# Minibinder interface with a Dyadobacter response regulator receiver protein

The binder covers a mixed surface on its target, a response regulator receiver protein from Dyadobacter. A cluster of aspartates leads into a helix with exposed hydrophobic side chains, and beside it a proline-containing loop runs into another helix bearing a phenylalanine.

Target sequence: MSPLSPLRILLADDDDDDTFLFREALAQVQLATELSVAGNGVELIRILKDTSAKPDIIFLDMNMPVKNGLECLEEIRSTAGYEQIPVVILSTSVAQYLWESAYRNGANLYIQKPTSFNGLIEILKKCLLKQAEPAEPEGLEQFLIIN

Starting binder, 79 residues: PVEQVRELVEYLLARGVSRAAIARAAVDLLFRLRRRARRRNGGPDPAADEAELRGAFALFRTEEERRAFLDALFRYRRQ

The predicted pose of the binder on its target:
């Protein structure tokens, strides 16, 4: 049974073309959603603090100006009211120090940005439809998604 | 810049070029024009960039055409 209210999504990404593609891919998921976009980490935190309705999920780019994704993650996880919101990291980099830091700071998924539009659609379906199969028992192996 | 992309799309359609190839050509031209404008203006203009992207995307109306444009855009950005 689909809910009548839209799923609230907050995307933090400083690249307007990537946010355009994200919005178009989201339209393909066939789920009622409401997307808010922050162009940098400071704006992300401001939106979180200014909104009366918390997002249901945050997609967070690691490389943003002013306040980067890891700094945002740390603040989200240390702030009452937001600390339990699912955070999915999107990054072009799979450098070990980055995804290990995100894991230790409580990100829910670290996803290498996909190489195709269809790949982006599939990522969004995986994250949003909650029809997930039983998780693998190993946290790190289910945390990092390489595309 | 949208009018130049429209002219290219119409030209290629008249010659039977595939939708995928048209979309790739349109995206390439759009970004070439964007680079020229950025050099002329001394930097990016995000509002104009967004409006031009949306205007070019609007030229692709059917679901097949829209997917071709989005695939081309994604490919361009990753290459």
């Amino acid at each position: 049974m689909s809910p009548l209210s839209p799923l609230r999504i907050l995307l933090a990404d400083d690249d307007d073309d990537d946010t355009f593609l994200f919005r178009e891919a989201l339209a393909q998921v066939q789920l009622a959603t409401e997307l808010s976009v922050a162009g940098n980490g400071v704006e992300l935190i401001r939106i979180l603090k200014d909104t009366s309705a918390k997002p249901d999920i945050i997609f967070l780019d690691m490389n943003m100006p002013v306040k980067n994704g890891l700094e945002c993650l740390e603040e989200i996880r240390s702030t009452a009211g937001y600390e339990q919101i699912p955070v999915v990291i999107l990054s072009t980099s799979v450098a070990q120090y980055l995804w290990e830091s995100a894991y230790r700071n409580g990100a829910n998924l670290y996803i290498q940005k996909p190489t195709s539009f269809n790949g982006l659609i599939e990522i969004l379906k995986k994250c949003l439809l909650k029809q997930a199969e039983p998780a693998e028992p190993e946290g790190l192996e289910q945390f990092l998604i390489i595309n | 810049p949208v009018e130049q992309v429209r002219e290219l799309v119409e030209y290629l359609l008249a010659r039977g070029v595939s939708r995928a190839a048209i979309a790739r050509a349109a995206v390439d031209l759009l970004f070439r024009l964007r680079r020229r404008a950025r050099r002329r203006n001394g930097g990016p203009d995000p509002a104009a960039d967004e409006a031009e992207l949306r205007g070019a995307f609007a030229l692709f109306r059917t679901e097949e055409e829209r997917r071709a444009f989005l695939d081309a855009l994604f490919r361009y950005r990753r290459q």

Binder helix 2 meets target Asp17, helix 3 lies over target Phe20, and helix 4 stretches from the aspartates to target Phe117. Each round makes one or more substitutions in the current lead, the best binder so far, and is compared with it. All structures and binding effects here are computed estimates that have not been checked by experiment.

## Helix 4 along the target's Pro114–Phe117 stretch

Round 1 makes F74D in helix 4, where the phenylalanine nestles among target Leu21, Leu120 and the stretch from Pro114 to Phe117. The variant ranks far worse than the start. It cannot be placed on the target with confidence, probably because a small, charged side chain is a poor occupant of this largely hydrophobic pocket.

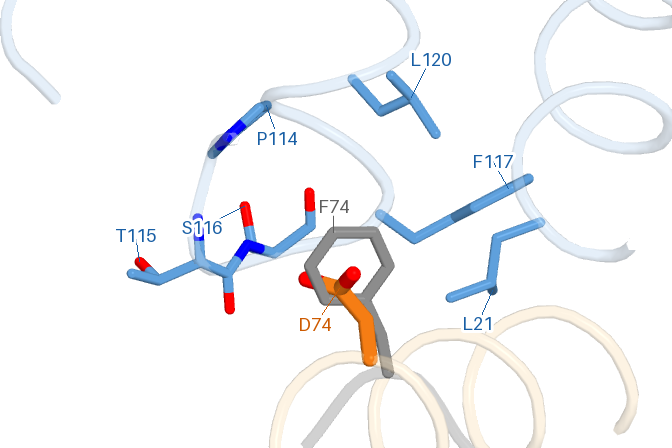
F74D beside target Leu21, Pro114, Phe117 and Leu120, with the old side chain gray, the new one orange and target residues blue. Only one of the repeated predictions is pictured each time, with dashes for its possible hydrogen bonds; the text goes by what most predictions agree on, which may be fewer bonds.

Round 2 tests I22V+R67L. Binder Ile22, in helix 2, has no lasting contact with the target, while Arg67 rests on target Phe117 and hydrogen-bonds to target Asn118. Predicted binding is stronger, and the pair is carried forward. Val22 stays off the interface, Leu67 keeps the Phe117 contact, and binder Leu70 now reaches target Phe20. Leucine plausibly suits the aromatic surface, though neither substitution is tested alone.

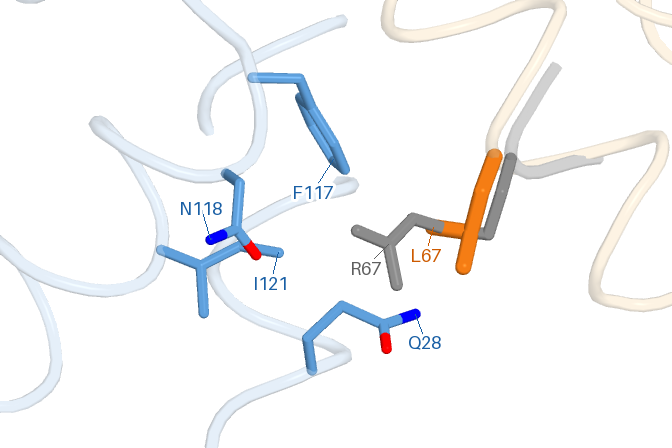
R67L with target Gln28, Phe117, Asn118 and Ile121.

In round 3, R75E replaces an arginine that only grazes target Thr115. Predicted affinity decreases. Glu75 finds no stable partner, binder Arg78 loses a salt bridge to target Asp18, and binder Leu70 leaves target Phe20. These shifts, or the added negative charge facing an acidic target, may be responsible.

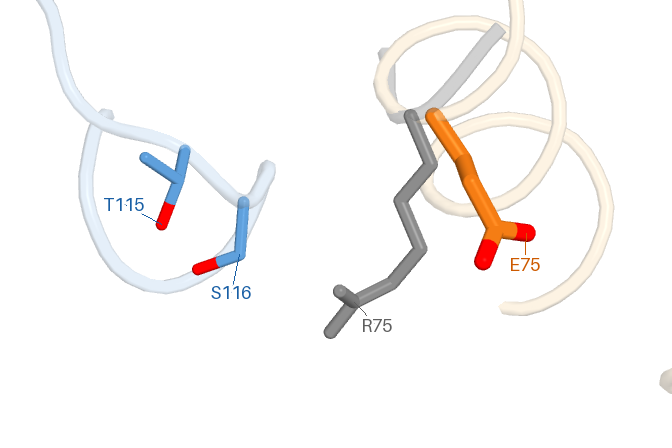
R75E near target Thr115 and Ser116.

## The end of helix 4 and the aspartate cluster

Round 4 introduces R78F. In the current lead, this arginine pairs with target Asp18 and lies against target Lys113 despite their like charges. The variant is far inferior by the score. Phe78 retains only the packing against Lys113. A rigid, bulky ring may fit this polar edge poorly, so the lost salt bridge need not be the cause.

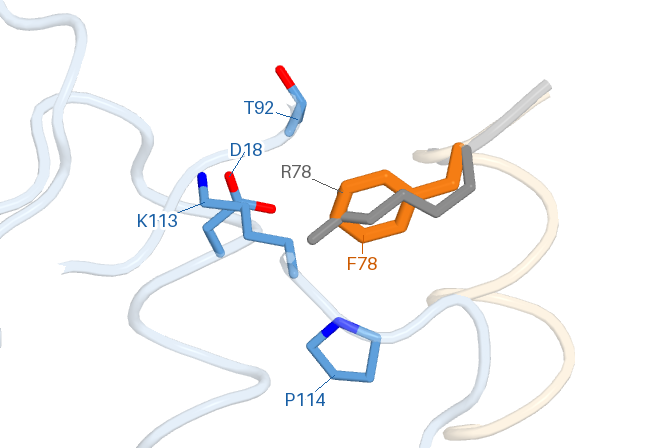
R78F among target Asp18, Thr92, Lys113 and Pro114.

Round 5 makes R77K, changing an arginine that forms salt bridges with target Asp15, Asp17 and Asp18. Predicted affinity increases greatly, and this design becomes the current lead. Lys77 keeps the bridges to Asp15 and Asp17 and the packing against Asp17, but gives up Asp18. The contacts alone do not explain the gain; perhaps the cluster accommodates a slimmer side chain more easily than a broad guanidinium group.

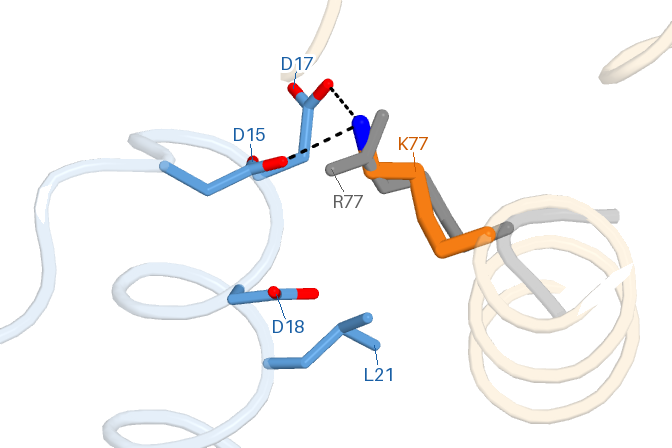
R77K with target Asp15, Asp17, Asp18 and Leu21.

Round 6 tries F31Y+K77R. Binder Phe31, in helix 2, leans on target Asp17, which also pairs with binder Lys77. Predicted binding is much weaker. Tyr31 hydrogen-bonds to Asp17, and Arg77 regains the bridge to target Asp18. Given round 5, the return to arginine could account for the loss, leaving the tyrosine's own effect unknown.

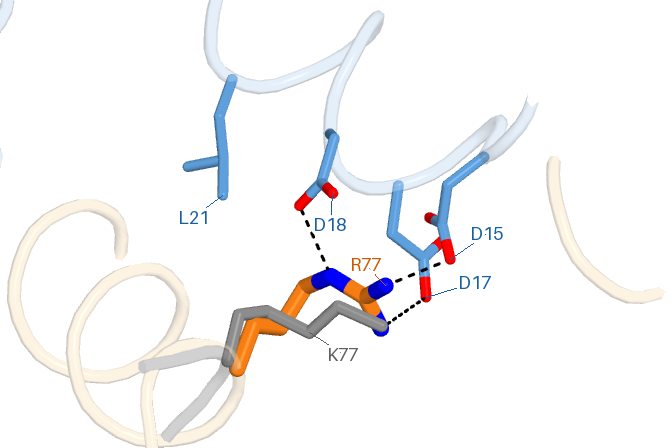
K77R facing target Asp15, Asp17, Asp18 and Leu21.

Round 7 reverses a charge with R78D, at an arginine that now rests against target Lys113. The design ranks far worse. Asp78 makes no consistent contact, and binder Asp71 loses a hydrogen bond to the backbone of target Phe117. Although an acid might seem a natural partner for Lys113, repulsion from the target's nearby aspartates may outweigh that attraction.

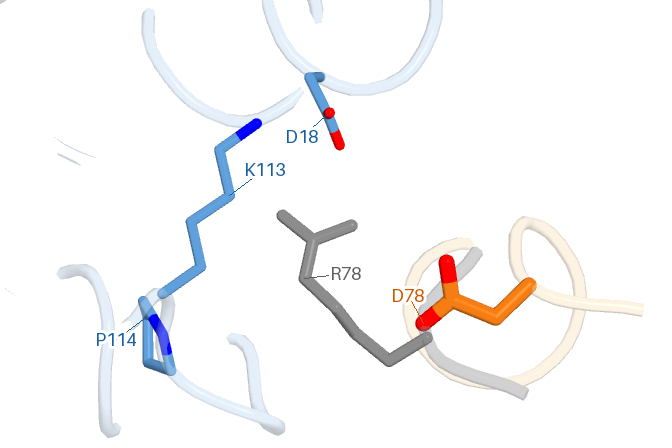
R78D near target Asp18, Lys113 and Pro114.

## Contacts around target Phe117, Asp17 and Phe20

In round 8, L67A shortens the helix 4 leucine that lies on target Phe117. The result is inferior by the score. Ala67 no longer holds that contact, and the bond from binder Asp71 to the Phe117 backbone also disappears. A methyl group is probably too small to cover this hydrophobic patch.

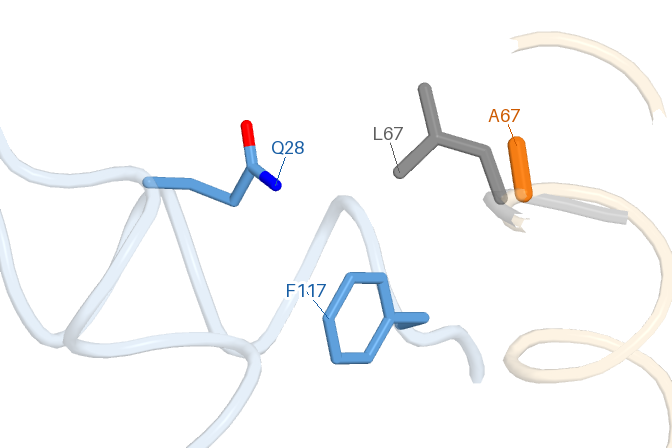
L67A with target Gln28 and Phe117.

Round 9 makes R34M in helix 2, where the arginine forms a salt bridge with target Asp17. Predicted affinity decreases sharply. Methionine is also long and flexible, yet it settles on no target residue, which suggests that the charged tip is what matters here.

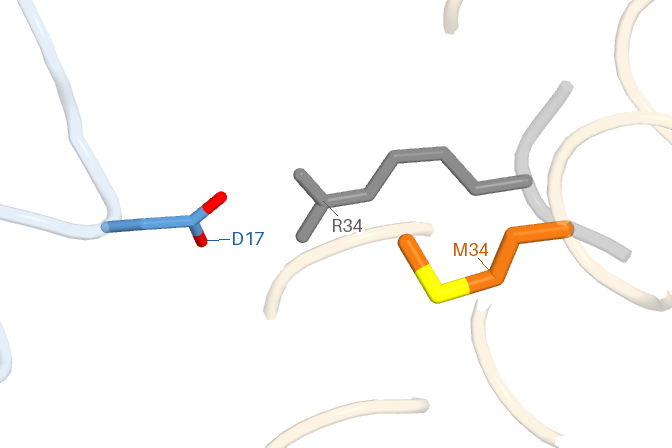
R34M opposite target Asp17.

Round 10 tests L53Y+R75L. Binder Leu53, in helix 3, sits against target Phe20, and binder Arg75 brushes target Thr115 and Ser116. The pair ranks far worse. Modeling yields no reliable bound arrangement, so there are no new contacts to read. Tyrosine may crowd Phe20, or the loss of Arg75 may hurt as it appears to in round 3; the two effects cannot be separated.

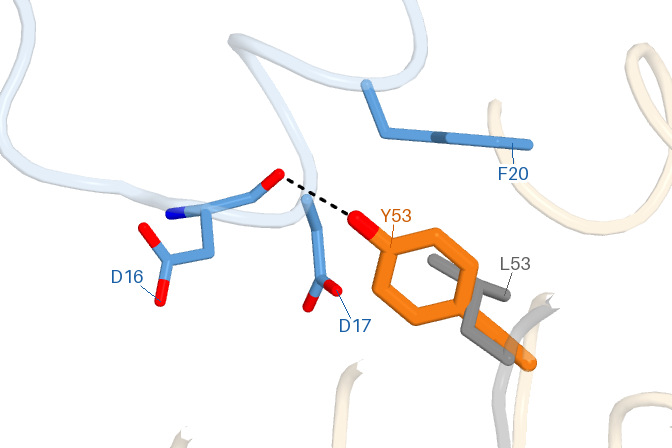
L53Y with target Asp16, Asp17 and Phe20.

## The Leu21 pocket and its charged neighbors

Round 11 makes F74W, enlarging the ring that sits between target Leu21, Pro114, Phe117 and Leu120. The variant is superior by the score and becomes the current lead. Trp74 keeps those contacts, reaches target Lys113 and hydrogen-bonds to the backbone of target Pro114 and Ser116. Binder Arg75 also settles against Ser116. The indole likely helps by combining a broad hydrophobic face with a hydrogen-bond donor, which phenylalanine lacks.

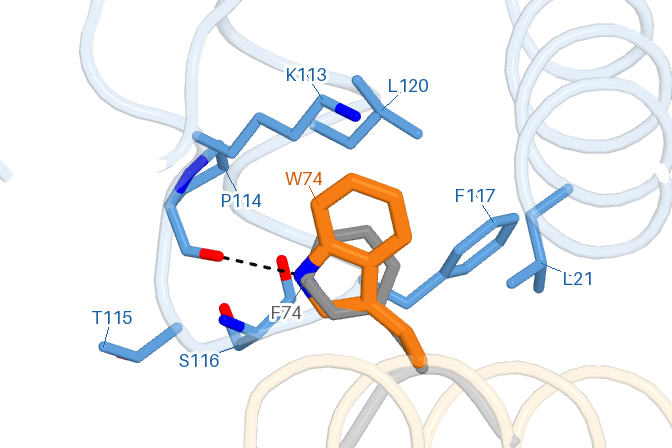
F74W among target Leu21, Lys113, Pro114, Ser116, Phe117 and Leu120.

In round 12, K77Q removes the charge that pairs with target Asp15 and Asp17. Predicted binding is about the same, and the lead keeps lysine. Gln77 hydrogen-bonds to target Asp15 and Asp18, while binder Phe31 loses its contact with Asp17. A neutral donor can apparently stand in for lysine, consistent with fit mattering more than charge at this position.

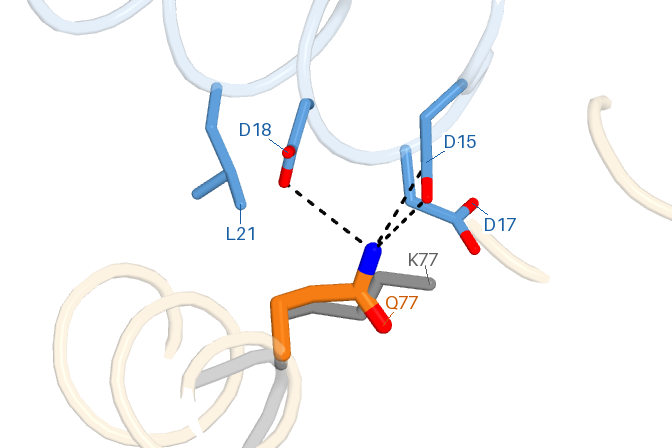
K77Q beside target Asp15, Asp17, Asp18 and Leu21.

Round 13 tries P1M+R34A. The binder's N-terminal proline has no regular target contact, whereas Arg34 pairs with target Asp17. Predicted binding is far weaker. Neither new residue engages the target. The missing salt bridge is the likely cause, since replacing Arg34 alone is also costly in round 9, although a contribution from Met1 is not excluded.

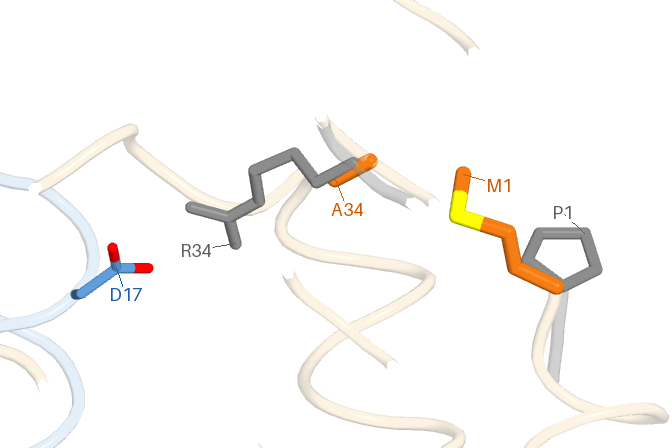
P1M+R34A, shown with target Asp17.

Round 14 makes R78V, at an arginine that in this lead bridges to target Asp18 and touches target Lys113. Predicted affinity is essentially unchanged, and arginine stays. Val78 only skims target Thr92, Lys113 and Pro114, while binder Arg75 gains contact with target Thr115. The salt bridge thus looks dispensable in this background. The losses with phenylalanine and aspartate may instead reflect bulk and negative charge, though those rounds use earlier leads.

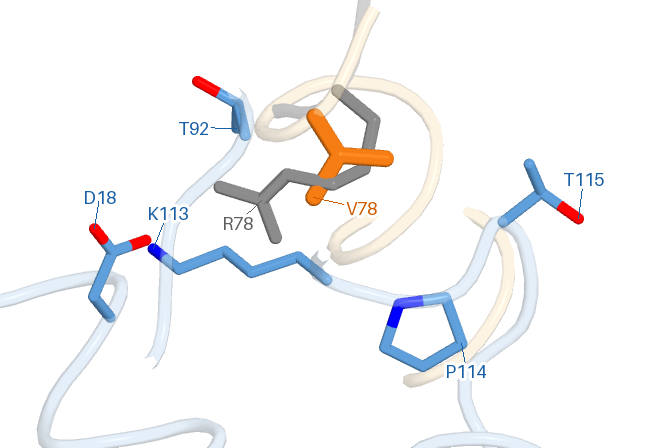
R78V near target Asp18, Thr92, Lys113, Pro114 and Thr115.

## Aromatic contacts across the interface

In round 15, D71A replaces a helix 4 aspartate that lies against target Phe117 and hydrogen-bonds to its backbone. The design ranks about level with the lead and is not adopted. Ala71 makes only glancing contact with Phe117, binder Leu67 slips off that ring, and binder Arg75 no longer rests on target Ser116. The contacts do not explain why this costs so little, and they caution against crediting Leu67's value wholly to its Phe117 contact.

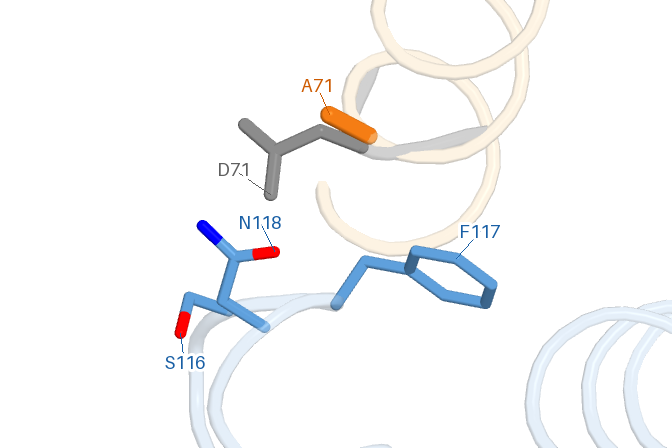
D71A with target Ser116, Phe117 and Asn118.

Round 16 introduces F57S in helix 3, where the ring lies across target Phe20 and Glu24. Predicted binding hardly changes, and Phe57 is retained. Ser57 has no persistent contact, and binder Leu70 leaves Phe20. Meanwhile binder Leu53 reaches target Asp17, and binder Arg54 is no longer close to the like-charged target Arg23, which may offset the lost packing.

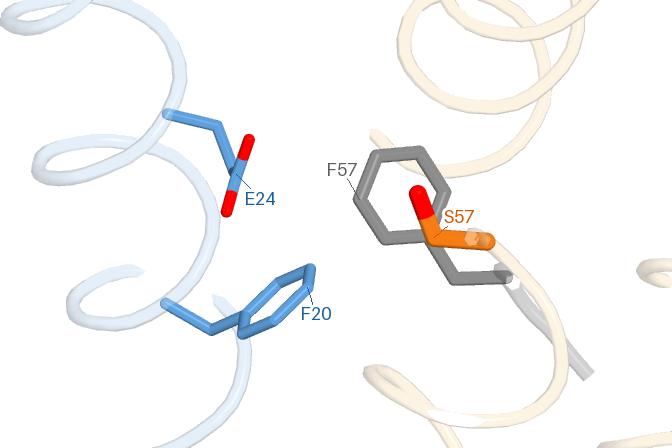
F57S over target Phe20 and Glu24.

Round 17 tests F31M+P46G. Binder Phe31 rests on target Asp17, and Pro46, in binder helix 3, lightly touches target Asp16. The pair is comparable to the lead by the score and is not carried forward. Met31 and Gly46 make only faint contact with those respective aspartates. Neither original side chain appears essential, though opposing effects could cancel.

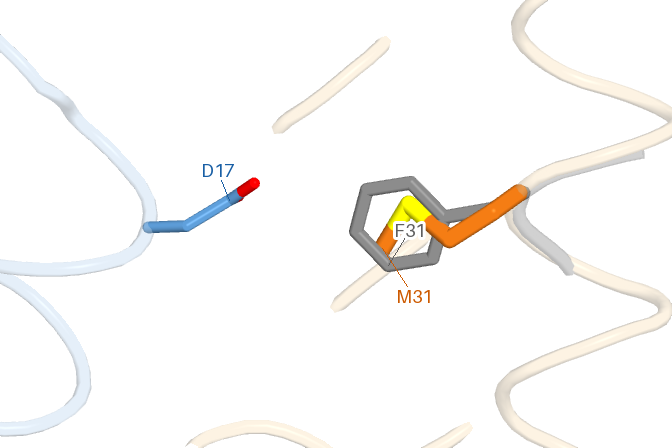
F31M next to target Asp17.

Round 18 makes W74Y, exchanging the indole that fills the pocket and bonds to the backbone of target Pro114 and Ser116. Predicted affinity holds roughly steady, and tryptophan remains in the lead. Tyr74 covers much the same surface and keeps the hydrogen bond to Pro114. This supports the idea that the pocket suits an aromatic ring carrying a donor.

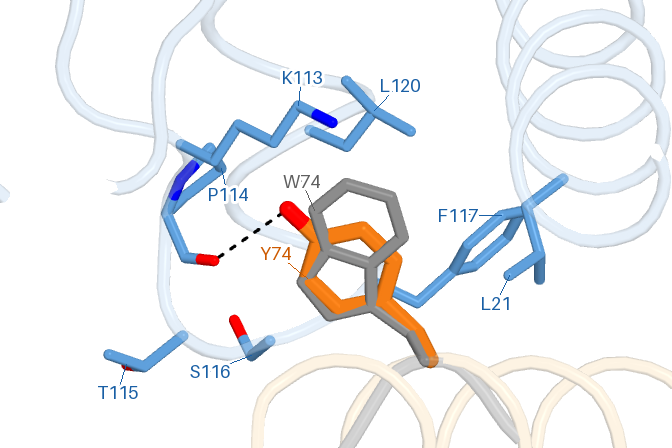
W74Y among target Leu21, Pro114, Ser116, Phe117 and Leu120.

In round 19, F57H puts a smaller, more polar ring in place of the phenylalanine touching target Phe20 and Glu24. The variant ranks about the same, so the lead is unchanged. His57 contacts Phe20 but not Glu24. Together with the serine result, this suggests that the position is tolerant.

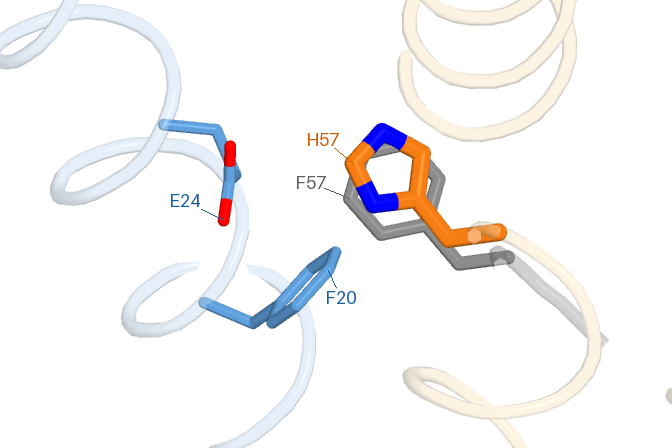
F57H beside target Phe20 and Glu24.

## The whole interface

The best design overall comes from round 11. It carries I22V+R67L+F74W+R77K, ranks far better than the start and has a confidently predicted interface.

Final binder sequence: PVEQVRELVEYLLARGVSRAAVARAAVDLLFRLRRRARRRNGGPDPAADEAELRGAFALFRTEEERLAFLDALWRYKRQ

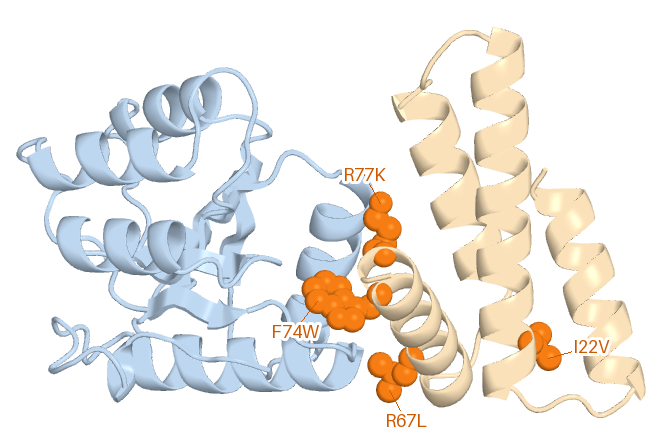
The final complex, with the target pale blue, the binder pale orange and the side chains that differ from the start as orange spheres.

The predictions favor a binder that joins hydrophobic packing to polar contacts with the aspartate cluster. Binder position 74 calls for an aromatic side chain in the pocket formed by target Leu21, Pro114, Phe117 and Leu120, preferably tryptophan or tyrosine, which can also bond to the target backbone. Leucine is preferred to alanine at binder position 67. Binder Leu53, Leu70 and Leu73 cover the patch around target Phe20 and Leu21 in the model, although none is varied alone.

At the aspartates, the predictions favor arginine at binder position 34, paired with target Asp17, and lysine or glutamine at position 77. Binder position 78 accepts arginine or valine. Positions 57 and 71, and possibly 31 and 46, leave room for variation.

The binder choices to avoid, by these predictions, are aspartate at 74 or 78, glutamate at 75, phenylalanine at 78, arginine at 77, loss of the positive charge at 34, and the combination L53Y+R75L.